The target is a phage head-tail adapter protein from Bacillaceae. The site is a patch of strands and neighbouring loops that mixes hydrophobic, polar and charged side chains.

Target sequence: MWKNEYKPPRLKSSDLRIPVTFYEYEEKQGPLPGQKEKKILFECLAKIDGIWLKDMERAKQNGTLSEVTVIIRDPIGSYVPTNKHYIEINDDLYPDHYNIKHVQPDVQDRSFINIIGKLAS

The binder is a nanobody of 118 residues, numbered sequentially rather than by an antibody scheme.

Starting sequence: QVQLVESGGGLVQPGGSLRLSCVASGFTVSDVNMNWFRQAPGKEREFVAGVFALGGSAYYADSVKGRFTVSRDDAKNTVYLQMNSLKPEDTGVYYCKRPRTRESGSLWGQGTQVTVSS

The predicted pose of the binder on its target:
């Protein structure tokens, strides 16, 4: 029995085109308590994906995006994204920064991971 | 006062080489990602290459991979674009850009003209 199957296109490394910075805040050494300093943890190219078209239109009106999906190649031990970390997207369309809420491997290609970031305050 | 000043453009034959420089003032180039863009006549600006702040590793548009090299000299606060094996399609105005960050808006240089023709 022969079956005709359509496969959707797989994500390719060439689709990862937007530079992103992963960082955390850590306590600043010094006399003033409670100060924090940005520490860059990892940098890579990403694809920004998801249901963002309406969010982009809303962001043009309000100047913010509420949630983004960031797709990167799995760093495999070089960096482990956690919900303590933040994402800066180095593109004018994404002027804010995001806190990682969820990380999951791509179902079709485990060499990629999908990172859900929500607008950070 | 922050600014970016590009230089090193010119007229070159196909297959030739040029090295562009981008000198930054008012901020430290190693603190941020730095990018090169280009704009051909009648077209929109397109990304060419960039260098990450951490470790200074580079990333490239597919159209220039293997031909162009971006680098950074932190002592001179300067970003370079080495362009080899130039093609007529590389013709355009090349801009240095500091991408937007949480702390500051994006910053563009004035551009430097690159013309590749026989």

All structures and binding outcomes here are computational estimates, and none has been measured. Each variant is made from the best design so far, called the parent sequence. Edited residues always belong to the binder.

How does the Lys97Asn, Glu103Asp variant bind compared with the parent sequence? In CDR3, Lys97 forms a salt bridge with target Asp92, while Glu103 has no steady partner.

Result: It is predicted to bind far more weakly. No reliable pose emerges. Losing the salt bridge is a plausible cause, though the two edits cannot be separated here.

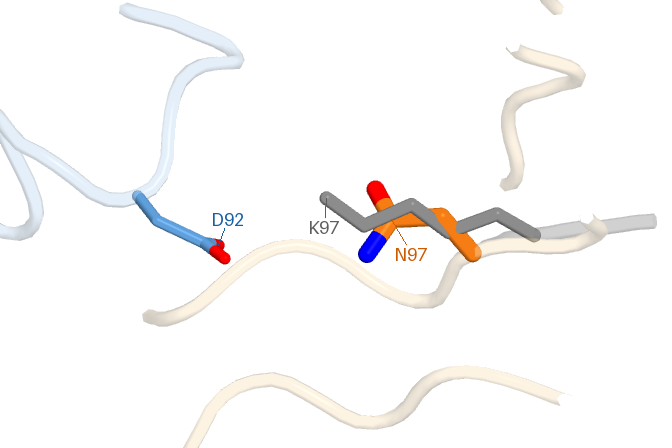
Lys97Asn beside target Asp92, with the old side chain gray, the new one orange and the target's residues blue. In every panel, a dashed line is a polar contact in that particular model; only those that persist from model to model count as bonds in the text.

Good or bad for binding: Lys97Tyr with Thr101Asn? Lys97 pairs with target Asp92, and Thr101, also in CDR3, grazes target Glu88.

Result: Very bad, by prediction. The binder cannot be placed with confidence. Tyrosine also removes the positive charge facing target Asp92, although Thr101Asn may share the blame.

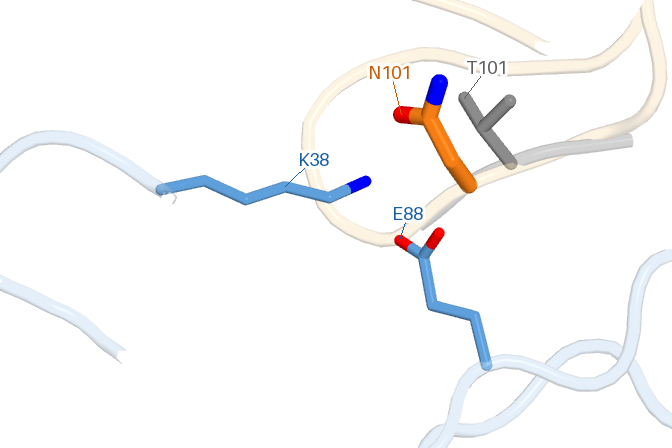
Thr101Asn with target Lys38 and Glu88.

Do Ala53Ser and Arg100Lys affect binding? Ala53 in CDR2 hydrogen-bonds through its backbone to target Glu43, and Arg100 in CDR3 rests against target Pro95.

Result: They seem to: predicted binding improves, and both edits are kept. Ser53 retains the backbone bond. Lys100 only brushes target Glu88, Asn90, Asp92 and Asp96, while binder Glu103 gains a salt bridge with target Lys38. CDR3 may have settled differently, but neither edit can be credited alone.

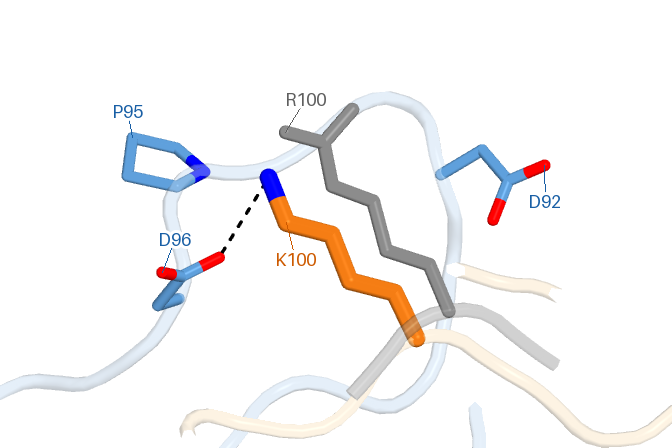
Arg100Lys with target Asp92, Pro95 and Asp96.

Does Ser106Arg make this a weaker binder? Ser106 in CDR3 makes only glancing contact with target Asp92.

Result: No, predicted binding is about the same, and the parent sequence stays. Arg106 forms a salt bridge with target Asp92. That carboxylate already pairs with binder Lys97, so a second positive partner may add little.

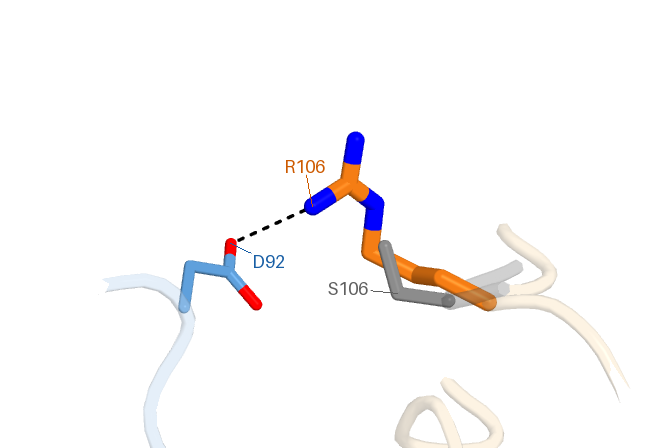
Ser106Arg beside target Asp92.

How does the Asn33Asp variant compare with the parent sequence? Asn33 in CDR1 hydrogen-bonds to target Asn90.

Result: It is expected to bind far more weakly. The model finds no convincing complex. Aspartate is similar in size, but it lacks the amide's hydrogen-bond donor and brings a negative charge that target Glu43 may repel.

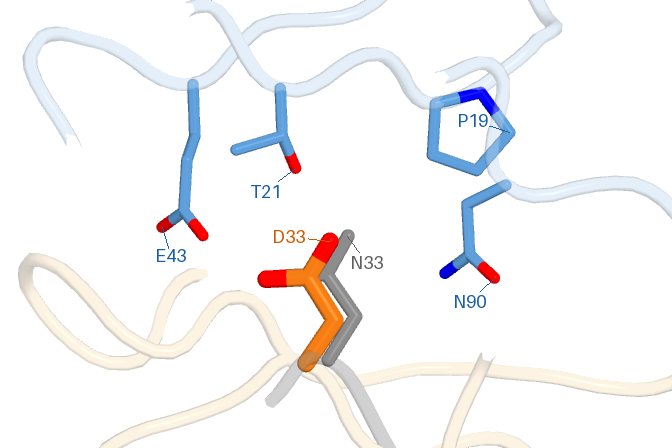
Asn33Asp with target Pro19, Thr21, Glu43 and Asn90.

Good or bad for binding: Phe52Leu, Tyr59Pro and Arg102Ser together? In CDR2, Phe52 lies against target Pro19, Glu43, Cys44 and Leu45, and Tyr59 against target Pro19 and Leu45. In CDR3, Arg102 hydrogen-bonds to target Tyr25 and His97, leans on that histidine, and bonds through its backbone to target Glu88.

Result: Very bad, as computed. No dependable pose remains. Three large side chains shrink at once, and proline may distort the backbone, so the cause cannot be narrowed to one edit.

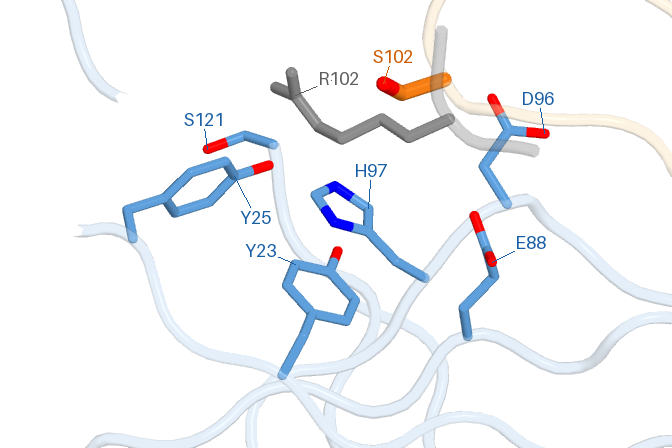
Arg102Ser, overlaid on the parent's pose, with target Tyr25, Glu88 and His97.

Does Asn33Lys affect binding? The parent's Asn33 has a hydrogen bond to target Asn90.

Result: It seems to: predicted binding weakens sharply. The binder's placement becomes uncertain. Both charges have now fared badly here, which suggests that simple repulsion is not the whole story and that burying either charge is costly.

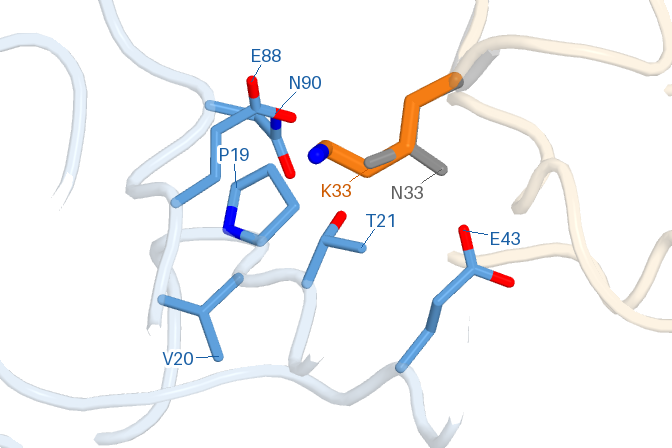
Asn33Lys, overlaid on the parent's pose, with target Pro19, Glu43, Glu88 and Asn90.

Do Lys97Asn and Thr101His make this a weaker binder? Lys97 bridges to target Asp92, and Thr101 now sits against target Glu88.

Result: Yes, far weaker by prediction. There is no trustworthy pose to inspect. Every variant lacking Lys97 has fallen steeply, which points to its salt bridge, though each carries a second edit.

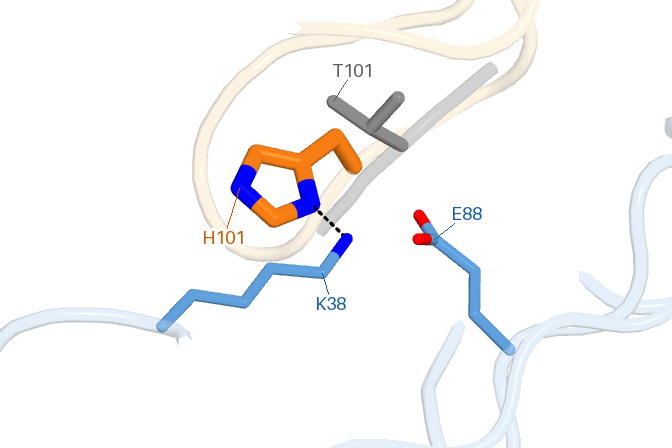
Thr101His with target Lys38 and Glu88.

How does the Leu54Trp, Pro99Ser variant compare with the parent sequence? Leu54 in CDR2 touches target Ile40 and Glu43, with a backbone hydrogen bond to the latter. Pro99 in CDR3 rests on target Asn90.

Result: Its modelled binding is far weaker. The complex is left unresolved. Tryptophan may be too bulky beside the target strand, serine may give up useful nonpolar contact, or both.

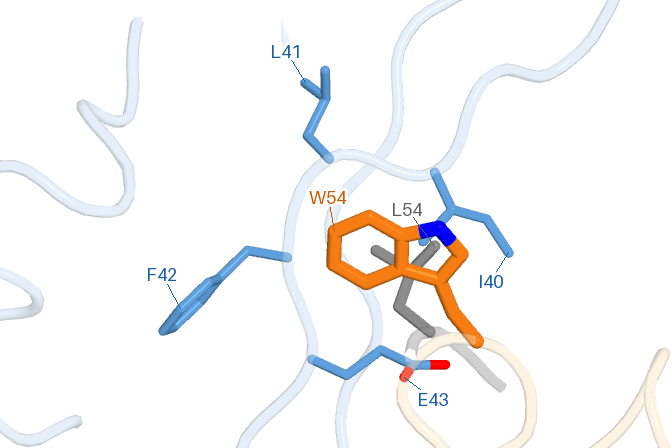
Leu54Trp with target Ile40, Leu41, Phe42 and Glu43.

Good or bad for binding: Pro99Leu? The proline ring lies against target Asn90.

Result: Very good, by prediction, and the edit joins the parent sequence. Leu99 keeps contact with target Asn90 and also reaches target Pro19, which binder Phe52 and Tyr59 no longer cover. Binder Lys100 gains packing against target Asp91 and Asp92. The longer hydrophobic side chain probably fills the space better, and removing proline may let CDR3 adjust.

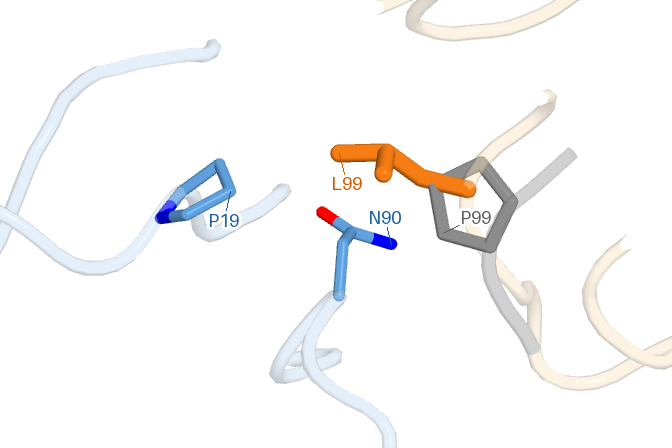
Pro99Leu with target Pro19 and Asn90.

Does Phe52Tyr affect binding? Phe52 now sits on target Glu43, Cys44 and Leu45.

Result: It seems to: computed binding weakens greatly. No credible binding mode is found. The only addition is a hydroxyl, so the ring probably occupies a snug spot with no room or partner for a polar tip.

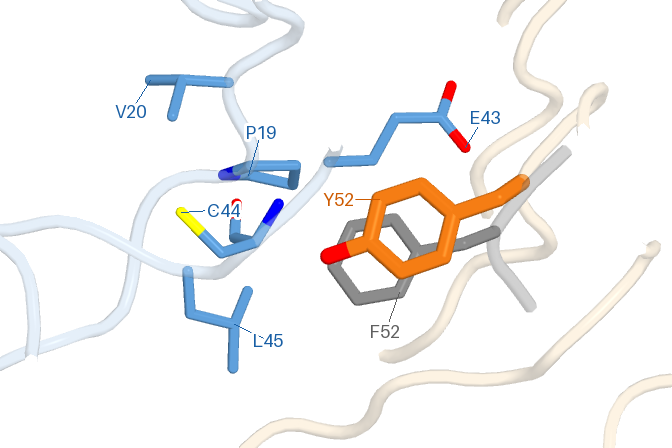
Phe52Tyr with target Pro19, Glu43, Cys44 and Leu45.

Does Leu99Ser make this a weaker binder? Leu99 spans target Pro19 and Asn90.

Result: Yes, it is predicted to be far weaker. Ser99 hardly reaches target Asn90, and binder Lys100 loses its backbone hydrogen bond to that residue. Binder Phe52 and Tyr59 return to target Pro19, and binder Asp62 gains a salt bridge with target Arg17. These gains apparently cannot replace leucine's hydrophobic bulk.

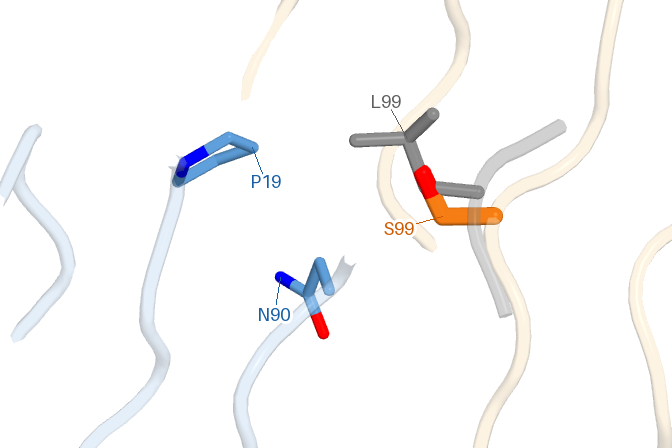
Leu99Ser with target Pro19 and Asn90.

How does the Ser53Asn, Leu54Lys variant compare with the parent sequence? Both old residues hydrogen-bond through their backbones to target Glu43, and Leu54 also touches target Ile40.

Result: It is expected to bind far more weakly. The model cannot settle on a pose. Lysine may be a poor partner for the hydrophobic isoleucine, or asparagine may disturb the loop shape that supports those bonds.

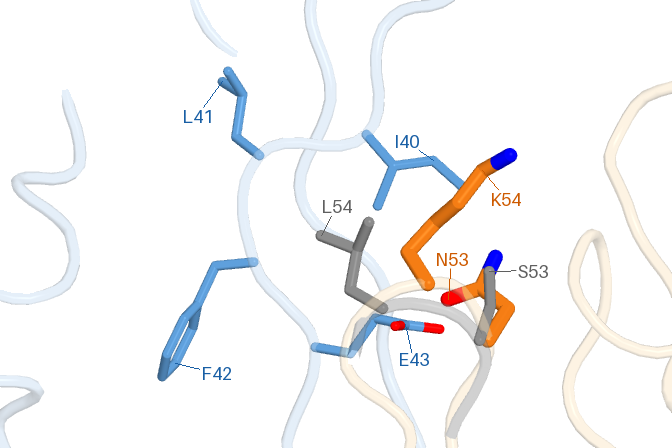
Ser53Asn and Leu54Lys, overlaid on the parent's pose, with target Ile40, Leu41, Phe42 and Glu43.

Good or bad for binding: Glu103Asp alone? Glu103 lies against target Lys38 and forms a salt bridge with it, but is also near the like charge of target Glu88.

Result: Neither, by prediction, so the parent sequence stays. The shorter Asp103 only skims target Lys38, and binder Lys100 loses its packing against target Asp92. The bridge seems to be worth little, perhaps because the nearby repulsion offsets it.

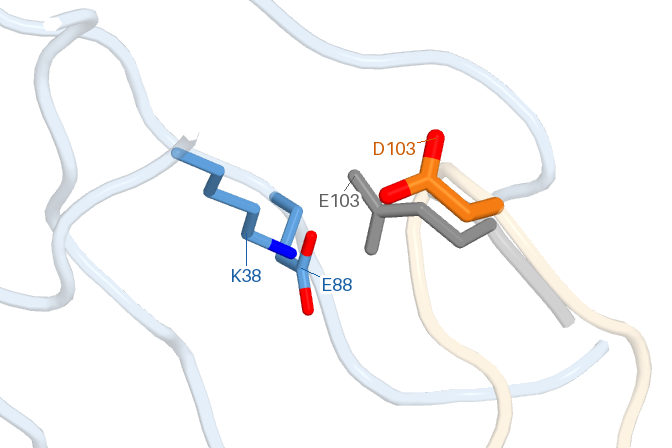
Glu103Asp with target Lys38 and Glu88.

Do Phe52Thr, Leu54Tyr and Leu99Tyr together affect binding? Phe52 covers target Glu43, Cys44 and Leu45. Leu54 meets target Ile40 and bonds through its backbone to target Glu43, while Leu99 contacts target Pro19 and Asn90.

Result: They seem to: predicted binding falls steeply. The pose is too uncertain to read. Threonine may leave a gap and the tyrosines may crowd the interface, but their separate effects are unknown.

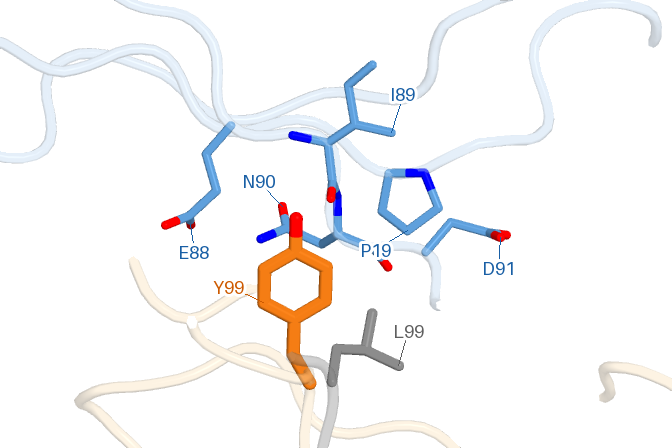
Leu99Tyr, overlaid on the parent's pose, with target Pro19, Glu88, Ile89, Asn90 and Asp91.

Do Asn33Ile, Gly55Asn and Arg102Phe make this a weaker binder? Asn33 now only grazes target Pro19, and Gly55 in CDR2 has no steady contact. Arg102 rests on and hydrogen-bonds to target His97, with a backbone bond to target Glu88.

Result: No, a stronger one by prediction, and all three edits are kept. Ile33 packs against target Glu43 and Asn90, while Asn55 finds no steady partner. Phe102 keeps the backbone bond and lies on target Asp96 and His97. Binder Lys100 loses a hydrogen bond to the backbone of target Ile89. Added nonpolar packing may outweigh the lost bonds, though no single edit can claim the gain.

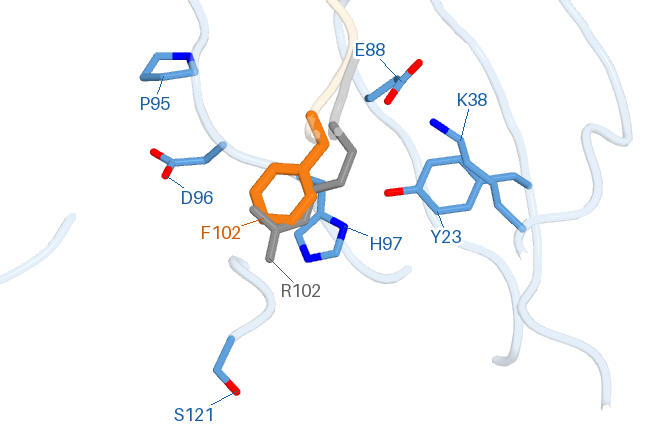
Arg102Phe with target Tyr23, Glu88, Asp96 and His97.

This variant is the best design overall, predicted to bind far better than the start and with a confidently modelled interface. It carries Asn33Ile, Ala53Ser, Gly55Asn, Pro99Leu, Arg100Lys and Arg102Phe.

Final sequence: QVQLVESGGGLVQPGGSLRLSCVASGFTVSDVIMNWFRQAPGKEREFVAGVFSLNGSAYYADSVKGRFTVSRDDAKNTVYLQMNSLKPEDTGVYYCKRLKTFESGSLWGQGTQVTVSS

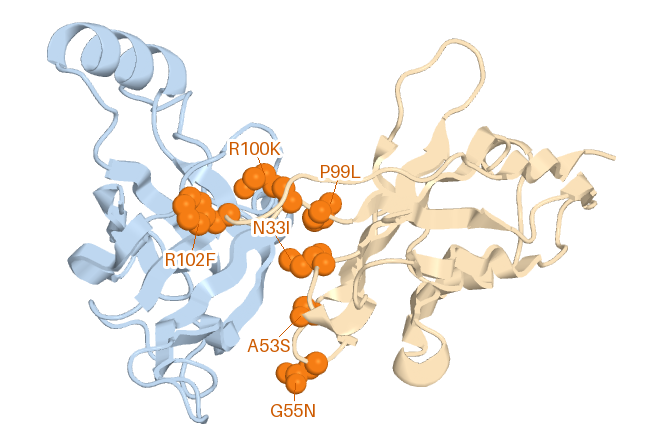
The whole final complex, with the target pale blue, the binder pale orange and the side chains that differ from the start as orange spheres.

Against this target, the predictions favor closely fitted hydrophobic side chains. The clearest cases, each tested alone, are binder Leu99 against target Pro19 and Asn90, and binder Phe52 against target Glu43, Cys44 and Leu45.

Evidence from combined edits is less direct. It favors a positive Lys97 facing target Asp92, an aliphatic Leu54 on target Ile40, and a CDR2 backbone that bonds to target Glu43. It also supports an uncharged residue such as isoleucine at binder position 33, Lys100 along the target loop around Asn90, and an aromatic Phe102 on target Asp96 and His97.

In the binder, the predictions argue against either charge at 33, an added hydroxyl on the ring at 52, and a small polar residue at 99. Adding a salt bridge at 106 or loosening the one at 103 makes little computed difference, so the fit of the nonpolar contacts appears to matter more than extra charge pairs.